User: The target is the regulatory protein RecX from Catenovulum agarivorans.

Target sequence: MIKALPDLEDEAQAKQYLTYLLSRKEYARSQLFNKLQQRNYPKDAANQLLDELAELSWQSDERYATSLIRAKAQSGYGPKYIQQLFFQHQVAVSFNDIICELEINWVEHLVRVIEKKYATKDLTDYKQKQKCLRYCYSRGYSSSDIQLALEIISEGY

Starting binder sequence: MSASGIIFRLLDRARRDPHMYRAIGIVAWARGIKATEESLLALSEKEAKEFEKEVEKVYRAMLAQ

Predicted structure:
């Protein structure tokens, strides 16, 4: 159980908290704002601290976006799933711009995901292939990437 | 170690290690200090030791992810 944190009483406490958070991972600006609000730090003061952090590049929605995409791709999620997270976290950069810059080979990622999940299954079996398709869709992969990944796997068998 | 020795060592590490650079910058910001050689060298020996301790704590947290 995580107990509610005490209120932030002054700027020094807020800065210490933000330093702690940013030392552990990248955050979207909105996530840091929400964490300060949960500890009842005044709205205008919170925005001023976050403006300072962004101006000095200690916080960056761009770096957060890159970190998020890479972490979720490594966990087997596709671009459609990750794009929904950008919306949920109010990430203030274009998903399409960041995803294009990273040049991730989504088909290669999906091949690894399928091979790991279906290592002992016969994907020439219609029922198994349909389960695989549904799984890939739920992970946020496009139809074209799914078709290419299955083609690669079938040719390597 | 003297204040200047502590600060020079931290700054030298920051030139080769982006995590150390970031740790120095964030800790300086939190303490209201500009992250410049001049400002950091103005710290007393006690202040420099405390600064180094906090920088190392932040740096290790960055590496632990």

Model: Every structure and binding effect described here is a computational prediction, not a measurement.

User: The first trial is Ala61→Gly, in the binder's fourth helix, where the alanine rests against target Ser23. What happens?

Model: The modelled interaction is about as strong as before. Glycine only grazes target Ser23 and Arg24, so the lost methyl group seems to contribute little. The starting design remains the running best.

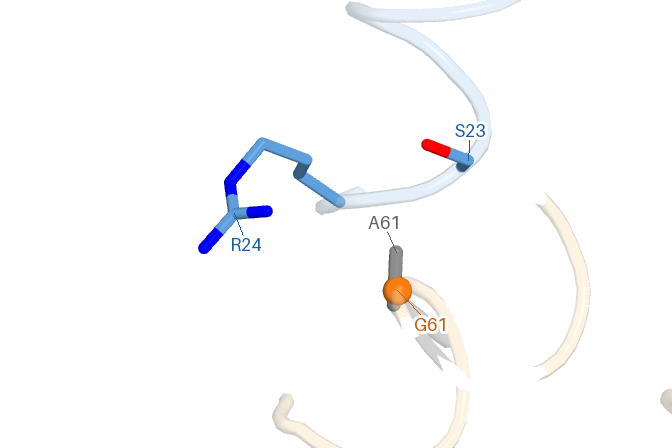
Ala61→Gly beside target Ser23 and Arg24, with the old side chain in gray, the new in orange and target residues in blue. Only one of the repeated predictions is pictured each time, with dashes for its possible hydrogen bonds; some don't hold up in repeat predictions, and the text doesn't count them.

User: What about Ile26→His, Ala30→Glu and Gln65→Glu together? Ile26, in the second helix, packs against target Thr19 and Trp58. Ala30 brushes target Lys15 and Thr19, and the terminal Gln65 brushes target Arg24 and Lys25.

Model: This variant is less likely to bind, by the model, and has no reliable placement. Polar groups may suit the second helix's contact face poorly, but no single substitution can be blamed.

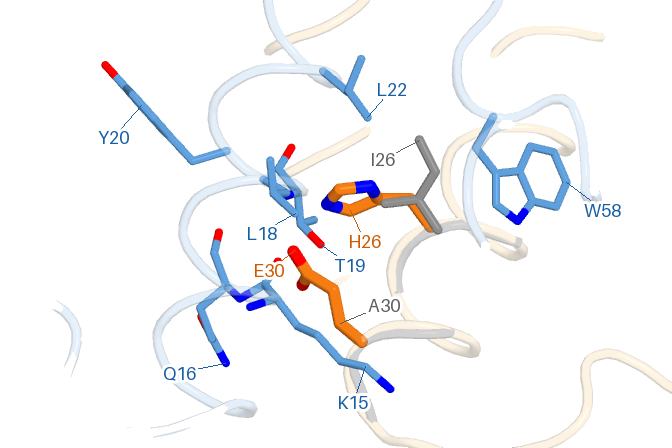
Ile26→His and Ala30→Glu, overlaid on the earlier pose, near target Lys15, Thr19 and Trp58.

User: And Trp29→Ile? This second-helix tryptophan lies against target Lys15, Leu18, Leu49, Leu53 and Leu56, with hydrogen bonds to Glu52 and, through its backbone, Lys15.

Model: The modelled interaction weakens, and the binding position becomes uncertain. Isoleucine is hydrophobic but probably too small for this leucine-lined pocket, and its side chain cannot hydrogen-bond.

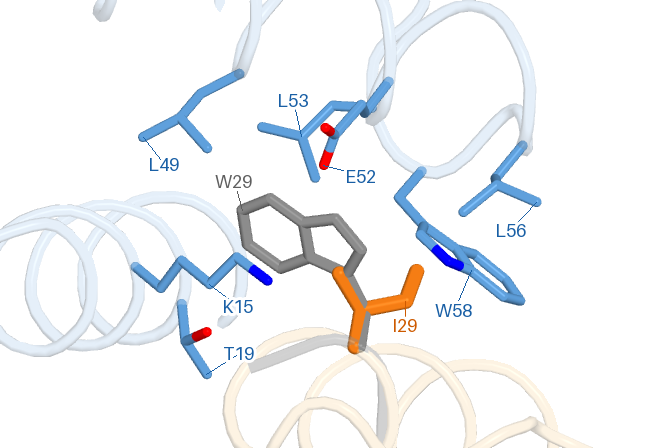
Trp29→Ile, overlaid on the earlier pose, among target Leu49, Glu52, Leu53 and Leu56.

User: What does Gln65→Asn do at the binder's tip, which skims target Arg24 and Lys25?

Model: It leaves the predicted chance of binding about level. The shorter amide settles against target Arg24, but a contact from a presumably mobile terminus may count for little.

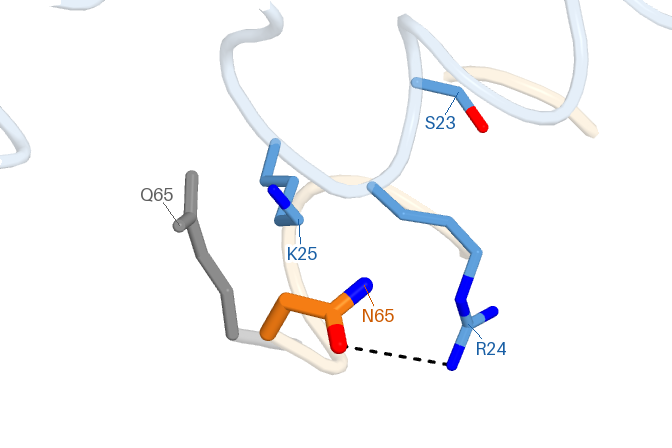
Gln65→Asn near target Ser23, Arg24 and Lys25.

User: Glu54, in the fourth helix, has no lasting contact with the target. How does Glu54→Leu fare?

Model: By the model, binding becomes less likely, with no dependable pose. The contacts do not explain this, though exchanging a charge for a greasy group might affect the binder itself.

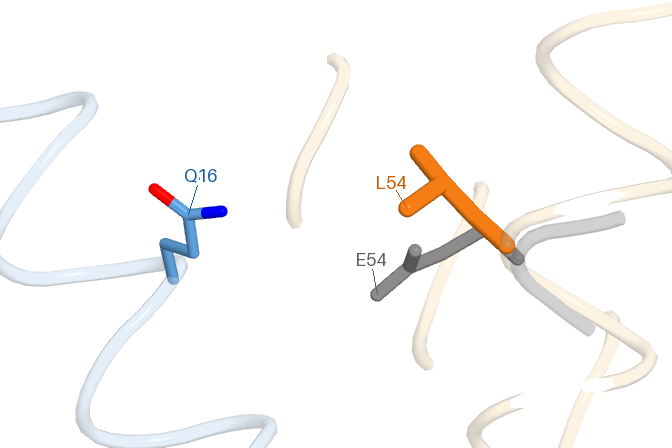
Glu54→Leu with target Stated neighbour Gln16.

User: Next is Ala30→Thr alone, where the alanine lightly touches target Lys15 and Thr19.

Model: The modelled interaction gets weaker, and the complex cannot be placed with confidence. Space beside the target helix may be tight, and threonine's branched side chain is also less comfortable in a helix.

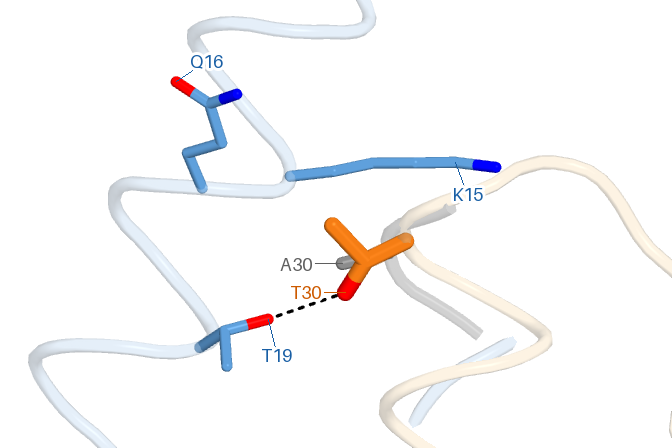
Ala30→Thr facing target Lys15, Gln16 and Thr19.

User: Gly25, in the second helix, just reaches target Trp58. What comes of Gly25→Ala?

Model: The predicted strength hardly moves. Alanine grazes the same ring. Binder Gln65 gains a hydrogen bond to the backbone of target Ser23, while binder Tyr21 loses its packing on target Trp58 and binder Arg22 its bond to that residue's backbone. These shifts may offset each other.

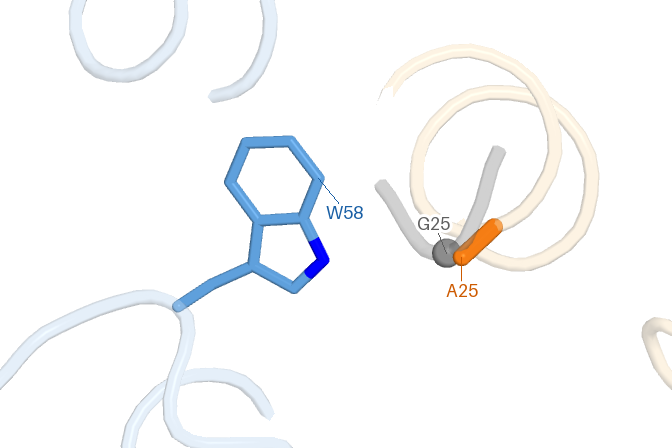
Gly25→Ala next to target Trp58.

User: How about Met62→Arg in the fourth helix? The methionine packs against target Ser23, and their backbones share a hydrogen bond.

Model: The design is about as likely to bind, by the model. Arginine keeps the backbone bond, adds another to the backbone of target Leu22 and forms a salt bridge with target Glu26. It also approaches target Arg63, where repulsion may cancel the gain.

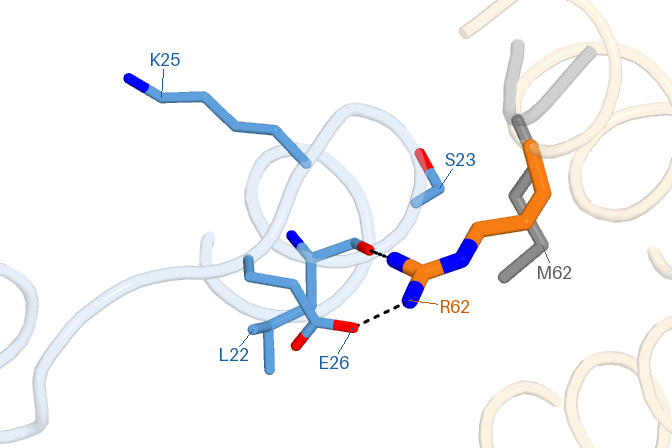
Met62→Arg near target Leu22, Ser23 and Glu26.

User: What if the glycine skimming target Trp58 takes a long, charged side chain, Gly25→Arg?

Model: The modelled interaction holds roughly steady. The arginine finds no stable partner, suggesting it can point into solvent. Binder Ala30 now packs against target Lys15, while binder Tyr21's packing and the bonds from binder Arg22 and Met62 to the target backbone drop out.

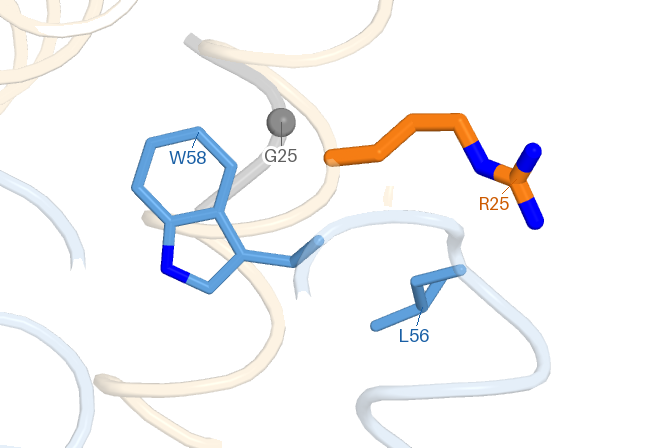
Gly25→Arg with target Leu56 and Trp58.

User: And Met62→Tyr, replacing the methionine on target Ser23 with a ring?

Model: Binding is predicted to be about equally likely. Tyrosine covers target Leu22 and Ser23 but gives up the backbone bond, while binder Gln65 gains one to target Ser23. This position appears to accept quite different large side chains.

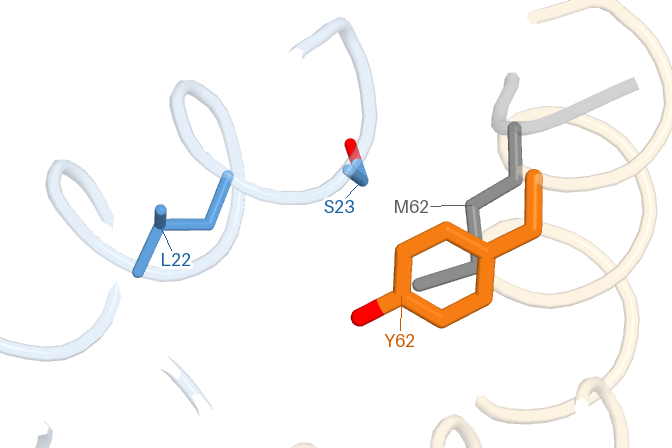
Met62→Tyr against target Leu22 and Ser23.

User: What is the effect of Trp29→Ser, at the residue sitting among the target's leucines and bonding to its Glu52?

Model: The model makes binding less likely and cannot settle on a pose. A small polar side chain would presumably leave the hydrophobic pocket empty.

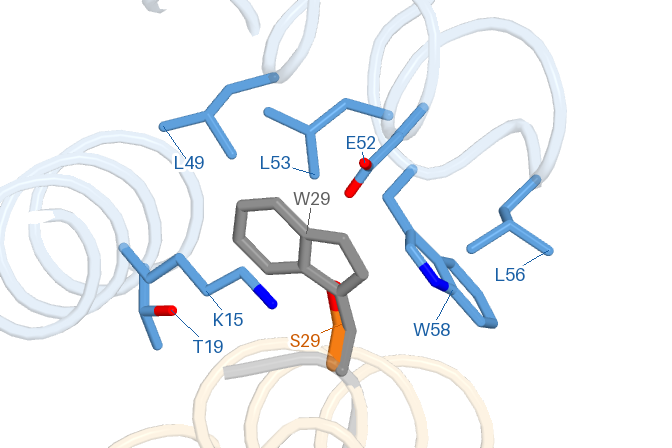
Trp29→Ser, overlaid on the earlier pose, among target Leu49, Glu52, Leu53 and Leu56.

User: Phe8, in the first helix, makes no steady contact with the target. What does Phe8→Leu do?

Model: It strengthens the modelled interaction and is carried forward as the running best. Leucine makes no steady contact either, although binder Gln65 bonds to the backbone of target Ser23. That bond also appears in trials with no gain, so the contacts leave the result unexplained. Packing within the binder is one possibility.

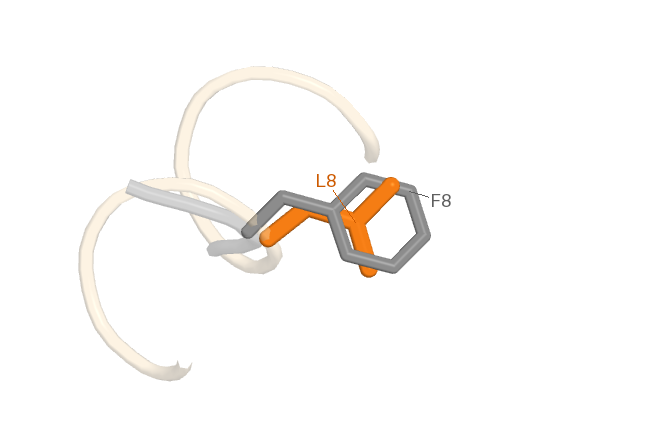
Phe8→Leu, with no target residue close enough to be drawn.

User: On that design, how does Ala30→Arg do, at the alanine close to target Lys15 and Thr19?

Model: It is far less likely to bind, by the model, and no trustworthy pose emerges. As with threonine, crowding is a plausible cause, perhaps worsened by a positive charge beside target Lys15.

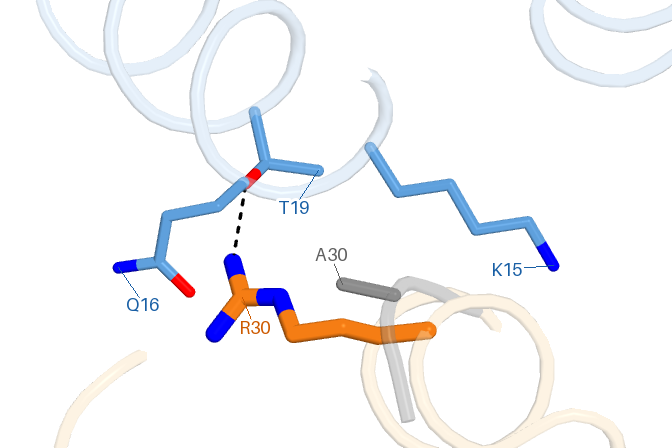
Ala30→Arg facing target Lys15, Gln16 and Thr19.

User: Now Arg22→Lys in the second helix. The arginine lies on target Trp58 and bonds to its backbone, with the like-charged target Arg63 nearby.

Model: The modelled interaction gets weaker. Lysine merely brushes target Trp58, the hydrogen bond disappears, and binder Tyr21 loses its packing there too. Charge alone seems insufficient: arginine's flat guanidinium group can both lie against a ring and donate hydrogen bonds in several directions.

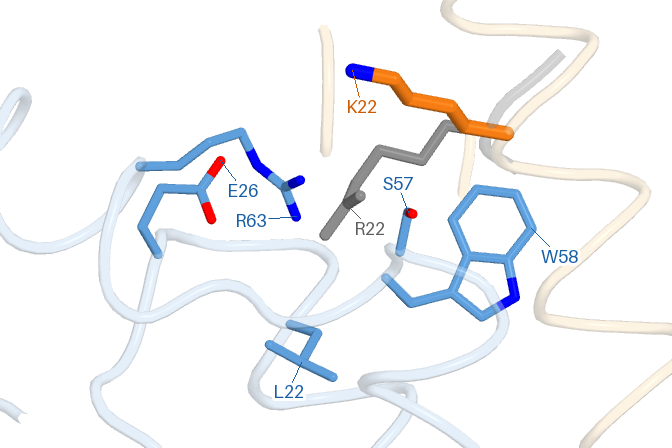
Arg22→Lys near target Glu26, Trp58 and Arg63.

User: What about Ile26→Leu, at the isoleucine packed against target Thr19 and Trp58?

Model: The modelled interaction becomes much stronger, and this joins Phe8→Leu in the running best. The leucine packs against target Leu22 and Trp58. Branching one carbon farther out probably lets it reach a more hydrophobic patch, and leucine also favors helices.

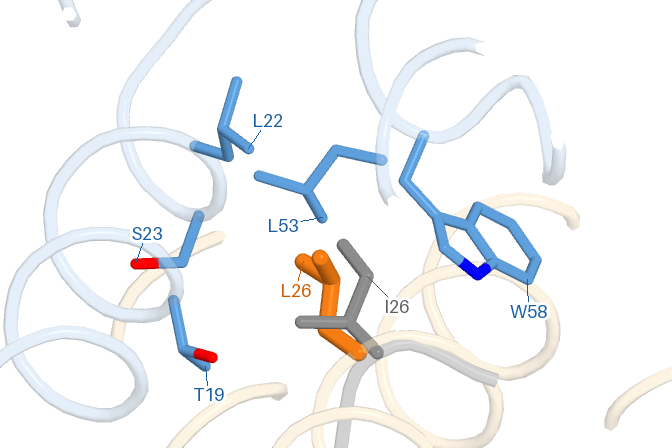
Ile26→Leu among target Thr19, Leu22 and Trp58.

User: The next trial combines Glu54→His, Val58→Ile and Gln65→Lys. In the running best, Glu54 grazes target Gln16, Val58 in the fourth helix packs against target Thr19, and Gln65 rests on target Arg24.

Model: The result is more likely to bind, by the model, so all three are kept. Ile58 stays on target Thr19, His54 has no stable contact, and Lys65 only skims target Arg24. Isoleucine may fill its space better, but the contacts show no clear cause and no substitution can be credited alone.

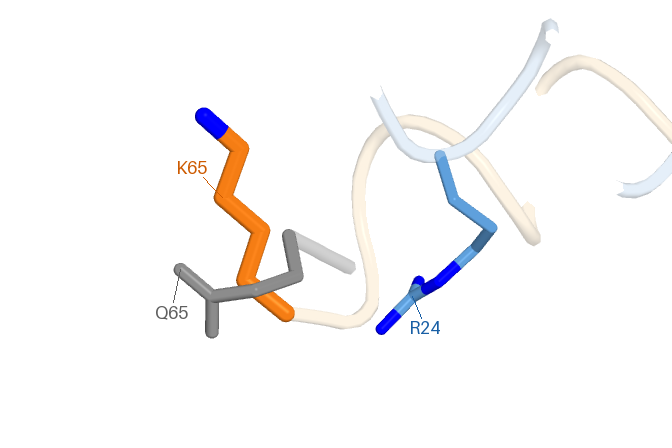
Gln65→Lys beside target Arg24.

User: And Arg22→Leu? The arginine now bonds to the backbones of target Leu22 and Trp58, while still lying on the tryptophan near target Arg63.

Model: The modelled interaction weakens sharply. Leucine still packs against target Trp58, but its side chain cannot make either bond. Binder Tyr21 loses its hold on target Trp58, and binder Leu26 on target Leu22, though binder Ile58 gains target Tyr20. The arginine's bonds likely keep this helix seated.

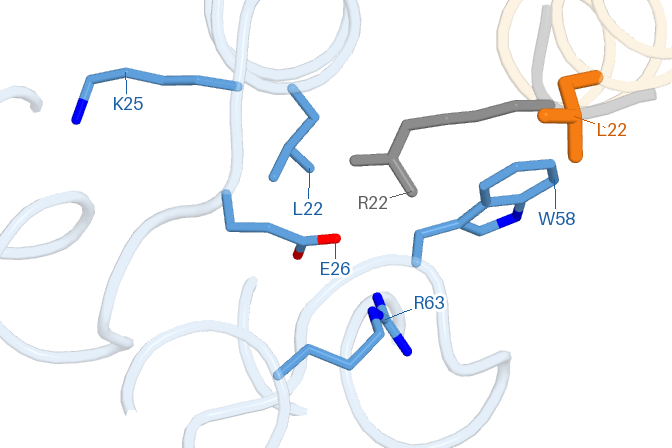
Arg22→Leu near target Leu22, Trp58 and Arg63.

User: How do Arg22→Asn, Leu26→Met and Ala64→Ile fare together? Arg22 makes those backbone bonds, and Leu26 packs against target Leu22 and Trp58, its backbone bonding to target Thr19. Ala64, in the tail, brushes target Arg24.

Model: Binding is much less likely, by the model. Asn22 and Ile64 make no lasting contact, while Met26 packs against target Thr19, Leu22 and Trp58. Binder Trp29 shifts from target Leu18 and Leu49 toward Trp58, binder Tyr21 loses its contact, and binder Ala30 and His54 meet target Gln16. Losing the arginine is a likely contributor, given the earlier trials, but its share is not isolated.

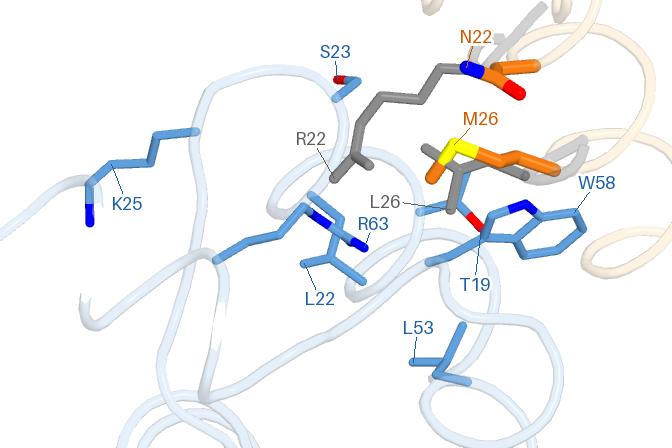
Leu26→Met and Arg22→Asn near target Thr19, Leu22 and Trp58.

User: What about Trp29→Tyr? The tryptophan still sits among the target's leucines, packing against and bonding to its Lys15 and Glu52.

Model: The modelled interaction is far weaker, with no convincing pose. Tyrosine is aromatic and can donate a hydrogen bond, but its single ring and differently placed donor probably cannot reproduce the indole's fit.

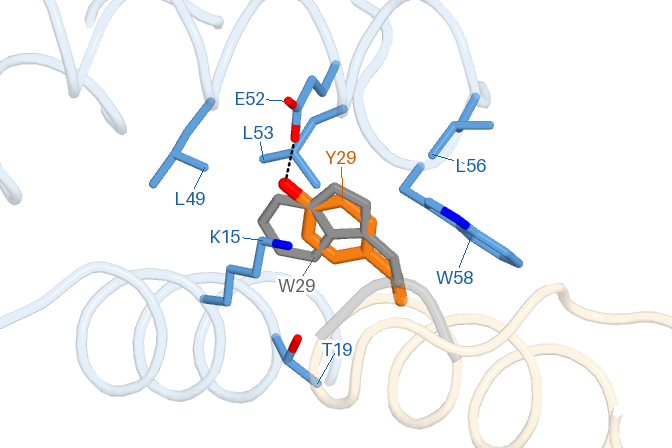
Trp29→Tyr among target Leu49, Glu52, Leu53 and Leu56.

User: Which design comes out best overall?

Model: The one carrying Phe8→Leu, Ile26→Leu, Glu54→His, Val58→Ile and Gln65→Lys. It has a confidently predicted interface and is far more likely to bind than the start, by the model.

Final sequence: MSASGIILRLLDRARRDPHMYRAIGLVAWARGIKATEESLLALSEKEAKEFEKHVEKIYRAMLAK

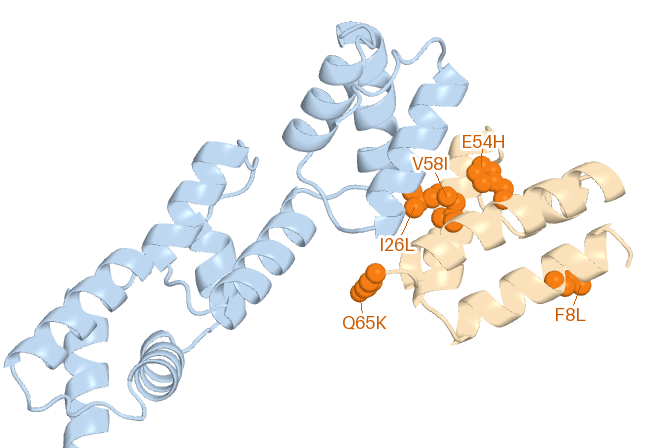
The whole final complex, with the target in pale blue, the binder in pale orange and side chains that differ from the start as orange spheres.

User: What does this target want from a binder?

Model: The predictions favor an interface carried by the binder's second helix. Position 29 wants tryptophan, filling the pocket of target Leu18, Leu49, Leu53 and Leu56 and bonding to Glu52. Position 22 wants arginine, lying on target Trp58 and bonding to the target backbone. Position 26 does best with leucine against target Leu22 and Trp58, and position 30 with a small alanine beside target Lys15.

The fourth helix adds support, with binder Ile58 on target Thr19, Ala61 bonding through its backbone to target Arg24, and Met62 on target Ser23. Binder positions 25, 61, 62 and 65 tolerate the substitutions tried singly there, and new contacts alone bring no predicted gain. Leucine is favored at position 8, away from the interface, for reasons that remain unclear.

The predictions argue against replacing binder Trp29 or Arg22, even with similar residues, against enlarging position 30, and against leucine at position 54.